# A helical minibinder against a zinc ribbon domain-containing protein

The starting design is a 94-residue minibinder that lays two helices against a helical face of its target, a zinc ribbon domain-containing protein from Methylococcaceae.

Target sequence: MQRCPCCHARLKSEPICPRCGAELSRVLCCEQLAQVWLSLALQTLSAGQAEIAVAAVKRSLSYQQTQAARLFRDFLIHQQYQVLYGKIEQKQWSDARQTVACLRSLLADNESLQRFLGLIEHLALNRDEQ

Starting design: DDEEEEEEKEELVTFVILLAAIIAKSNMSPEQKLELLLYLIRALKRIIRTSSSAAERRAAIVAYDYLKRNRHDYYAFFGGSPRLVRIFDRFLDQ

Structure prediction before any mutation:
Amino acid sequence: MQRCPCCHARLKSEPICPRCGAELSRVLCCEQLAQVWLSLALQTLSAGQAEIAVAAVKRSLSYQQTQAARLFRDFLIHQQYQVLYGKIEQKQWSDARQTVACLRSLLADNESLQRFLGLIEHLALNRDEQ
Amino acid sequence: DDEEEEEEKEELVTFVILLAAIIAKSNMSPEQKLELLLYLIRALKRIIRTSSSAAERRAAIVAYDYLKRNRHDYYAFFGGSPRLVRIFDRFLDQ
């Protein structure tokens, strides 16, 4: 951070802006924490831990709304739908429910996801045919 | 400033490189890897066309150009399929 976010004065790495008195330690900390949590989200996705990756990107966004974190969140939503469709096709109903839970965490109350849960429950009970 | 813009470009490029590598090294099928890489490309193109922030559009252009210049790094992860490579190249060149 090279300029005060409140008054645009040049900064010399002070914790308090010399021009307007703004407390800058929290803003700098938020930027660093957002980067740390986004890095963790990438690492945990790489390790196959989608639930942790989802929680980590949400935490990153709560500290700072970066372009990269927003892109990653949208990517995770898309990737988790791809996983969901695959689990449904493979009749892996428990895994499908877990994937819906991850998606619900990213999308909050989404009517489409509630319909997917209903479909999964119907299909899981329809085993008498095979 | 120009320095802040350069930092935004470096951050997005680094992020795109890391995400593409994660996709490529994953246990997904070659088709699933391609789908996710194409989604990433489409997302970058959407930012270029529609973002209200000029800095965001320029950063997305740099990241997209990086993928175009380094496309060969991803071919091995398509399971040796020339068809998947052709699809990938076509999307990058559009």

From the binder's first helix, Phe15, Leu19, Ile22 and Ile23 cover a hydrophobic patch that includes the target's Leu42, Leu45, Phe72 and Phe75. From its second, Leu36 and Tyr39 also meet target Phe75, while Glu35 hydrogen-bonds to target His78. Binder Asp1 and Glu56 form salt bridges with the target's Arg3 and Arg70, respectively.

All structures and binding outcomes here are computed, not measured. Each candidate mutates the best design so far and is compared with it.

## The second helix and the acidic N-terminus

The first candidate changes glutamate 35 to aspartate and tyrosine 39 to leucine, and predicted binding is reduced. The old side chains reached the target's His78, with Tyr39 also lying against its Asp74 and Phe75. Both replacements are shorter and may fall short, but the complex is too uncertain to show their contacts.

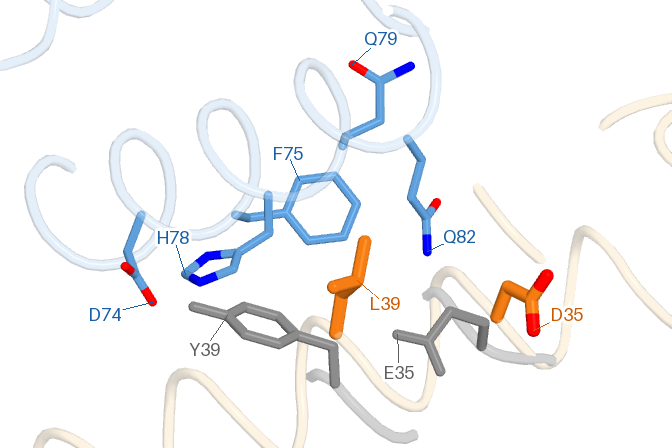
Tyrosine 39 to leucine and glutamate 35 to aspartate near target Asp74, Phe75 and His78, with old side chains gray, new ones orange and target residues blue. Throughout, dashed lines are the polar contacts of just the one model drawn; a bond that most other predictions lack is treated as absent in the text.

With aspartate 1 to threonine and isoleucine 23 to alanine, the modelled interaction gets much weaker. Threonine has no charge to pair with target Arg3, and alanine offers little of the surface that Ile23 set against target Phe75. No reliable pose emerges, and this pair alone cannot show which mutation matters.

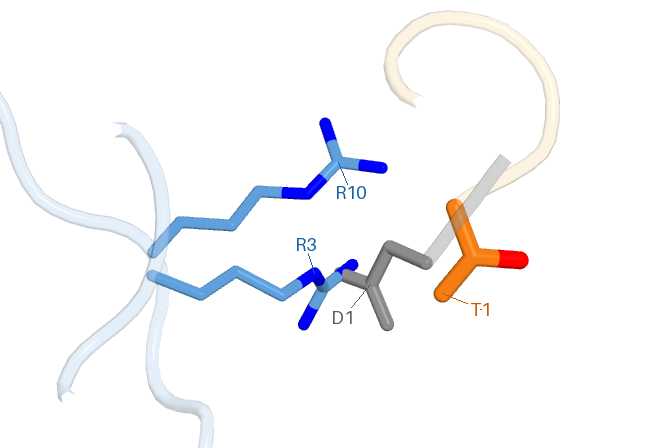
Aspartate 1 to threonine, with the target's Arg3 and Arg10.

Changing glutamate 3 to lysine leaves predicted binding essentially unchanged. A hydrogen bond to the target's Gln2 disappears, and lysine finds no lasting partner, so that bond seems to contribute little. The starting design remains the best so far.

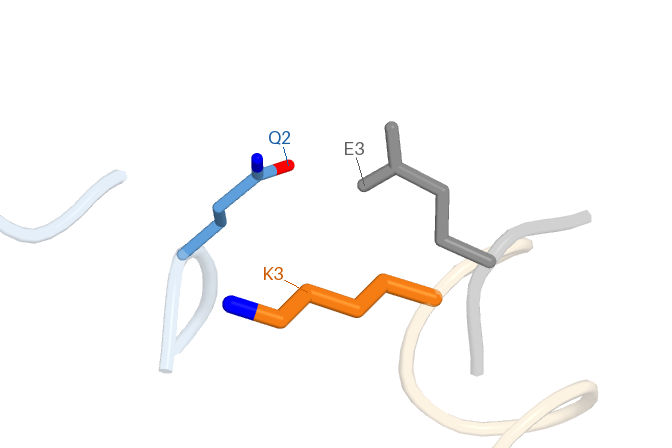
Glutamate 3 to lysine, with the target's Gln2.

Tyrosine 39 to phenylalanine improves predicted binding. The ring still lies against the target's Asp74, Phe75 and His78, and without a hydroxyl it may be easier to bury. Elsewhere, binder Met28 gains contact with target Gln79 and binder Ile47 with target Gln67, while binder Leu36 leaves target Gln82. Phe39 is carried forward.

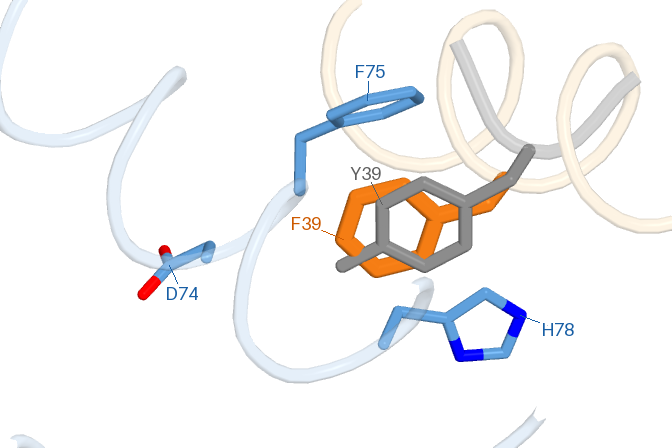
Tyrosine 39 to phenylalanine, with the target's Asp74, Phe75 and His78.

The modelled interaction weakens when the next candidate changes aspartate 2 to proline. Neither residue, at the start of the first helix, holds on to the target. Binder Leu18 loses contact with target Leu42, but the contacts do not explain how that follows.

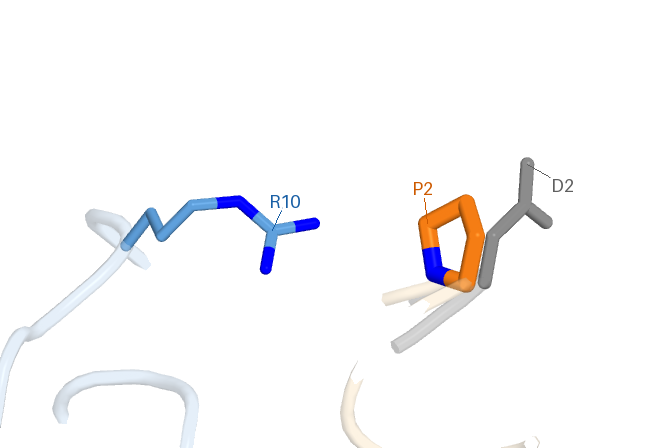
Aspartate 2 to proline, with the target's Arg10.

Glutamate 10 to alanine, together with leucine 36 to phenylalanine, greatly reduces predicted binding. Position 10 has no regular partner before or after, and Phe36 meets the same target residues as leucine did: Phe75, His78 and Gln79. Binder Leu18 and Met28 both lose contacts, suggesting a shifted fit that cannot be assigned to either mutation.

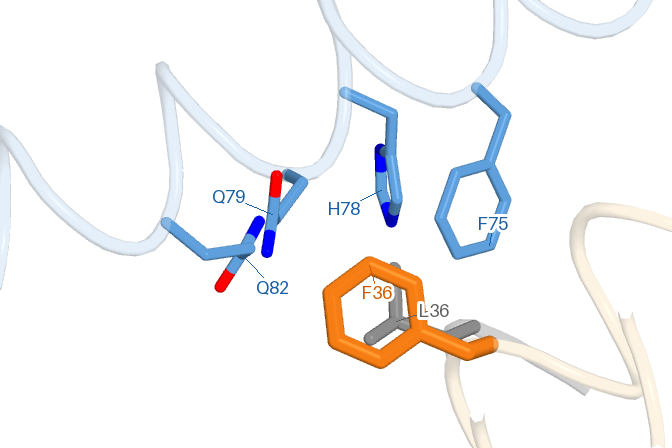
Leucine 36 to phenylalanine, with the target's Phe75, His78, Gln79 and Gln82.

For glutamate 7 to arginine, the result is a weaker modelled interaction. The glutamate grazed target Gln2, the arginine grazes target Met1, and binder Met28 leaves target Gln79. A positive charge may be unwelcome this near the target's Arg3, although lysine at binder position 3 was tolerated.

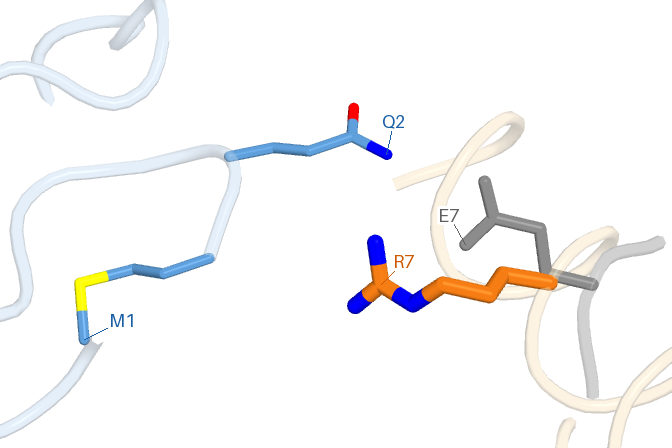
Glutamate 7 to arginine, with the target's Met1 and Gln2.

Predicted binding is sharply reduced by glutamate 4 to glutamine with phenylalanine 39 to lysine. Glu4 rested against target Gln2, and Phe39 against target Asp74, Phe75 and His78. The new complex cannot be placed with confidence. Replacing a ring with a flexible, charged chain is a plausible cause, though that mutation is not tested alone.

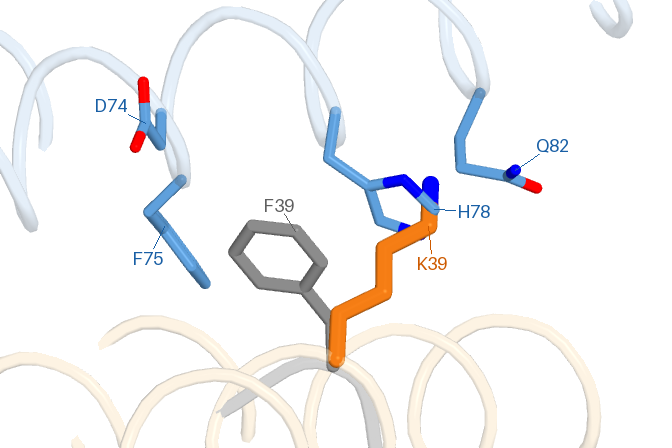
Phenylalanine 39 to lysine, overlaid on the earlier design's pose, with the target's Asp74, Phe75, His78 and Gln82.

Arginine 42 to leucine makes the modelled interaction far weaker. The arginine only brushed target His78, and leucine makes no persistent contact. Binder Gln32 and Glu35 now engage target Gln82, while binder Met28 leaves target Gln79. The second helix may have settled differently, but these small changes do not explain the size of the drop.

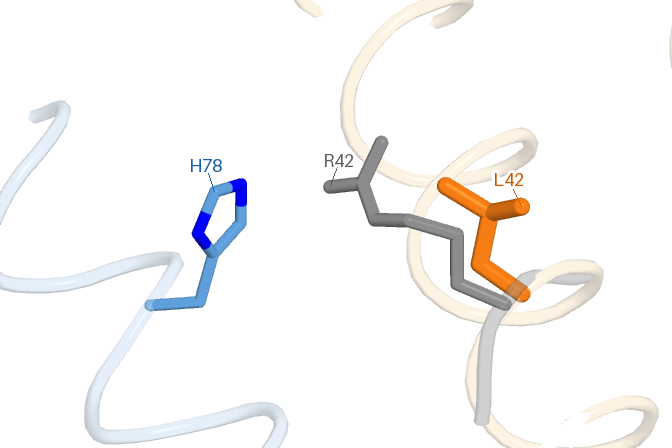
Arginine 42 to leucine, with the target's His78.

## The hydrophobic patch and its surroundings

Combining leucine 12 to alanine with leucine 19 to phenylalanine greatly reduces predicted binding. Leu12 lay against target Gln67, and Leu19 against target Phe72 and Phe75. Shrinking one could leave a gap and enlarging the other could crowd the rings, but there is no trustworthy pose in which to check.

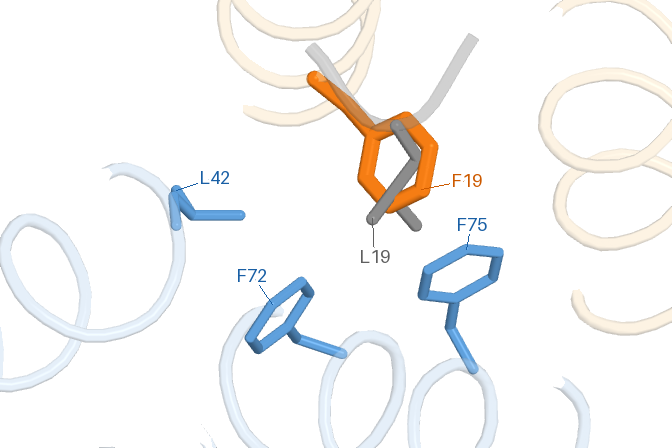
Leucine 19 to phenylalanine, with the target's Leu42, Phe72 and Phe75.

With leucine 18 to glutamine and glutamine 32 to valine, the modelled interaction becomes much stronger. Gln18 keeps leucine's contact with target Leu42. Val32 sits against target Gln82, which the old glutamine only skimmed, perhaps because a compact nonpolar group fits well along that side chain. Both mutations join Phe39 in the best design so far.

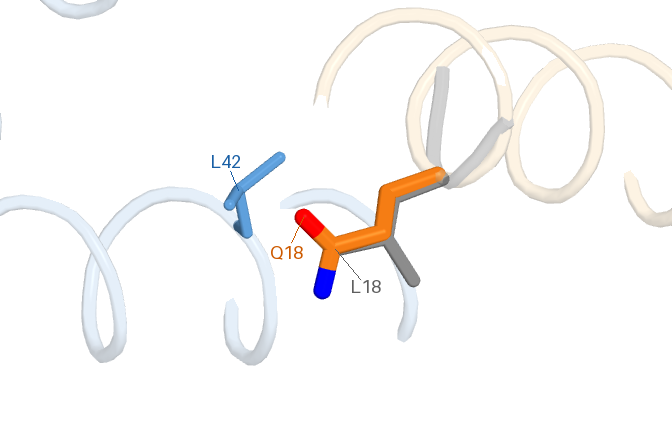
Leucine 18 to glutamine, with the target's Leu42.

Alanine 76 to proline reduces predicted binding. Neither residue, in the third helix, engages the target, so the contacts offer no explanation. Proline lacks the backbone hydrogen that helices use for bonding and may distort the binder's fold.

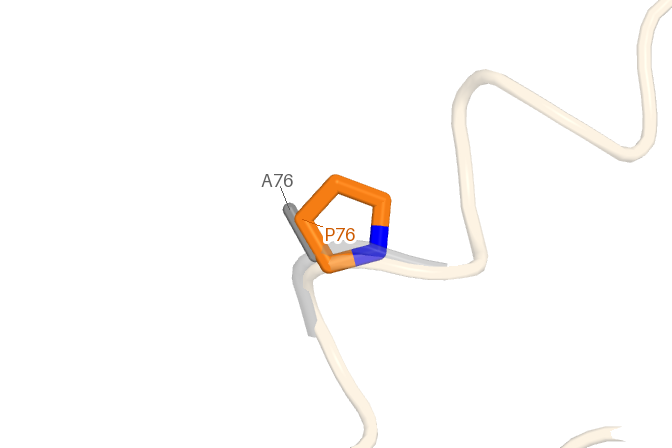
Alanine 76 to proline, with no target residue close enough to be drawn.

## Around the target's Gln67, Arg70 and Leu42

Glutamate 8 to tryptophan leaves the modelled interaction much weaker. The large ring presses against target Gln67, which glutamate hardly reached. However, binder Glu56 loses its backbone hydrogen bond with Gln67, binder Met28 leaves target Gln79, and binder Leu40 moves from target Phe75 to Leu71. The added bulk seems to displace the wider interface.

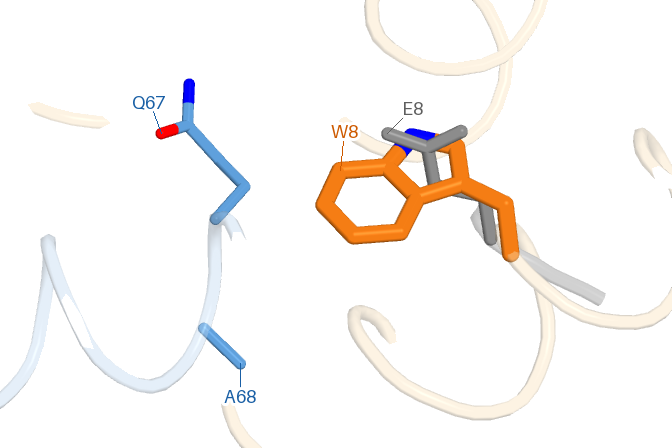
Glutamate 8 to tryptophan, with the target's Gln67 and Ala68.

A large reduction in predicted binding follows glutamate 56 to tyrosine. Tyrosine stays against target Gln67 but loses both the backbone hydrogen bond there and the salt bridge to target Arg70. Binder Leu40 also leaves target Phe75. A neutral ring probably cannot replace the charge pairing.

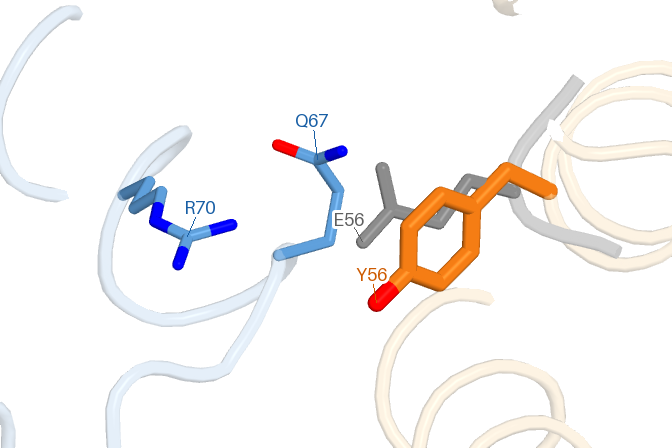
Glutamate 56 to tyrosine, with the target's Gln67 and Arg70.

When the mutation is phenylalanine 15 to valine, predicted binding is improved. The ring contacted the target's Leu38, Leu42, Ala68, Leu71 and Phe72, whereas valine only skims this patch. Binder Glu8 now hydrogen-bonds to target Gln67 and binder Leu12 reaches target Ala68, although binder Glu56 gives up its backbone hydrogen bond. The smaller residue may let the first helix settle closer, and Val15 is kept.

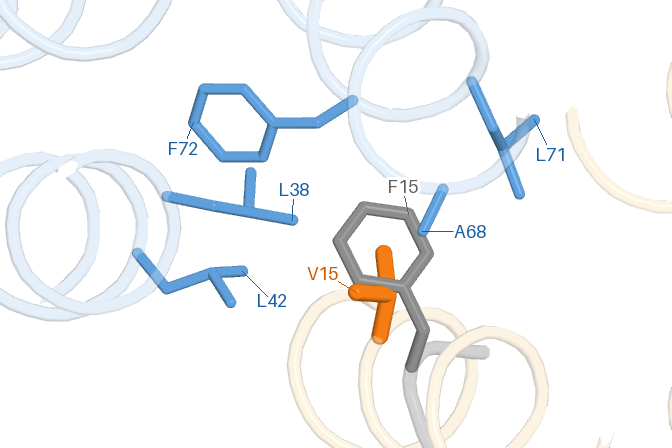
Phenylalanine 15 to valine, with the target's Leu38, Leu42, Ala68, Leu71 and Phe72.

Reverting glutamine 18 to leucine makes no real difference to the modelled interaction. Either residue rests against target Leu42, while at target Gln67 binder Ile47 gains contact and binder Glu8 loses it. This suggests that Val32 supplied the earlier gain, though position 15 has changed since. Gln18 stays.

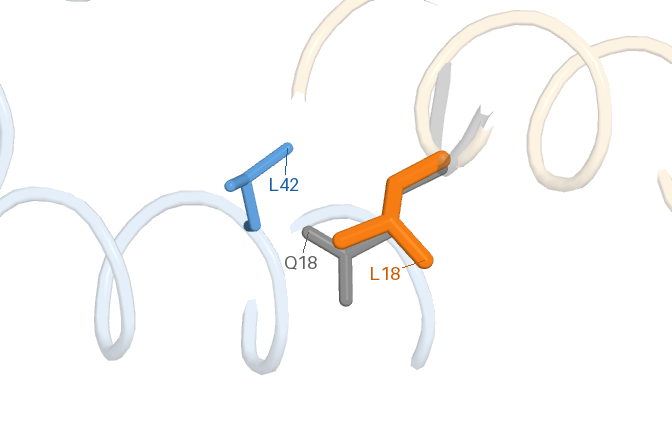
Glutamine 18 to leucine, with the target's Leu42.

## The edges of the interface

Predicted binding is about the same with methionine 28 to phenylalanine and leucine 36 to phenylalanine. Both rings keep the old contacts and extend to target Gln82, and Phe28 also reaches target Val83. Binder Glu8 and Leu12 let go of target Gln67, perhaps cancelling the gains. Phe36 can thus be accommodated in this setting, but neither mutation is kept.

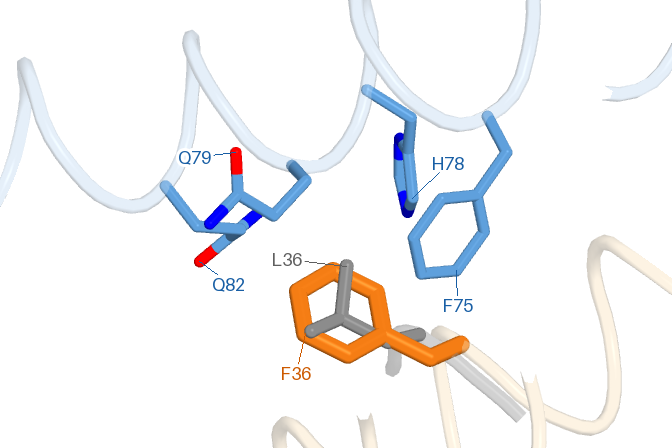
Leucine 36 to phenylalanine, with the target's Phe75, His78, Gln79 and Gln82.

Lysine 25 to tyrosine plus leucine 36 to tryptophan greatly weakens the modelled interaction. Lys25 hydrogen-bonded to the side chain and backbone of target Ser46, and tyrosine keeps neither bond. Trp36 adds contact with target Gln82, but binder Met28, Val32 and Glu35 lose packing nearby. The lost bonds, crowding by tryptophan, or both could be responsible.

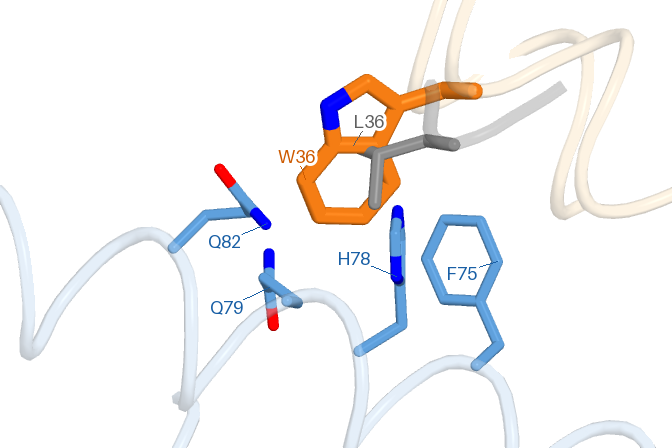
Leucine 36 to tryptophan, with the target's Phe75, His78, Gln79 and Gln82.

Aspartate 1 to glycine leaves predicted binding effectively unchanged, and is not kept. The salt bridge to target Arg3 dwindles to a glancing contact, and binder Glu8 and Lys25 each lose a hydrogen bond. The bridge appears dispensable, which points to Ala23 as the likelier problem in the earlier candidate with Thr1.

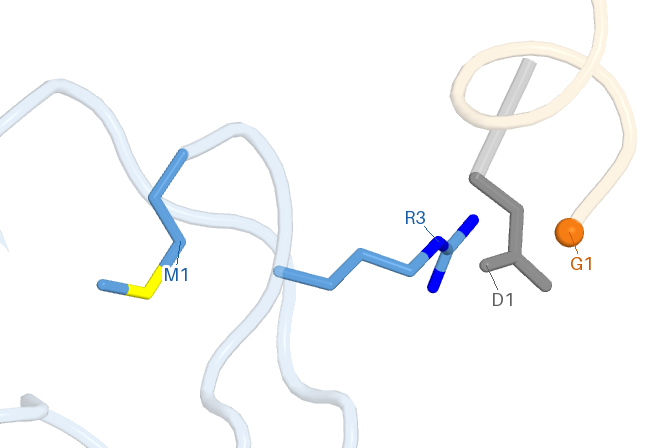
Aspartate 1 to glycine, with the target's Met1 and Arg3.

## What the target asks of a binder

The best design overall carries Val15, Gln18, Val32 and Phe39. Its interface is confidently modelled, and its predicted binding is much improved over the start.

Final design: DDEEEEEEKEELVTVVIQLAAIIAKSNMSPEVKLELLLFLIRALKRIIRTSSSAAERRAAIVAYDYLKRNRHDYYAFFGGSPRLVRIFDRFLDQ

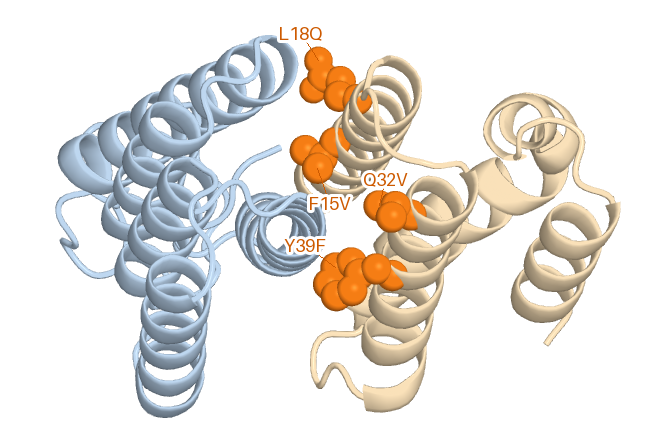
The final complex, with the target pale blue, the binder pale orange and side chains that differ from the start as orange spheres.

The predictions favor a closely fitting nonpolar core. Binder Leu19, Ile23, Leu36, Phe39 and Leu40 surround target Phe75, while binder Leu12 and Ile22 cover the target's Ala68 and Leu45, respectively, although most of these are not tested singly. Position 39 does best with a plain aromatic ring, position 15 with valine in place of a ring, and position 32 probably with a compact nonpolar group. Position 18 accepts glutamine or leucine.

At the rim, the predictions favor an acid at binder position 56 facing target Arg70, along with keeping binder Glu7, Glu8 and Arg42. The hydrogen bonds from binder Lys25 to target Ser46 and binder Glu35 to target His78 are sensible to retain, on less direct evidence, while the polar contacts of binder positions 1 and 3 matter little. The models argue against proline at positions 2 and 76, and against large rings at 8 and 56, where losses across the interface appear to outweigh any local contact.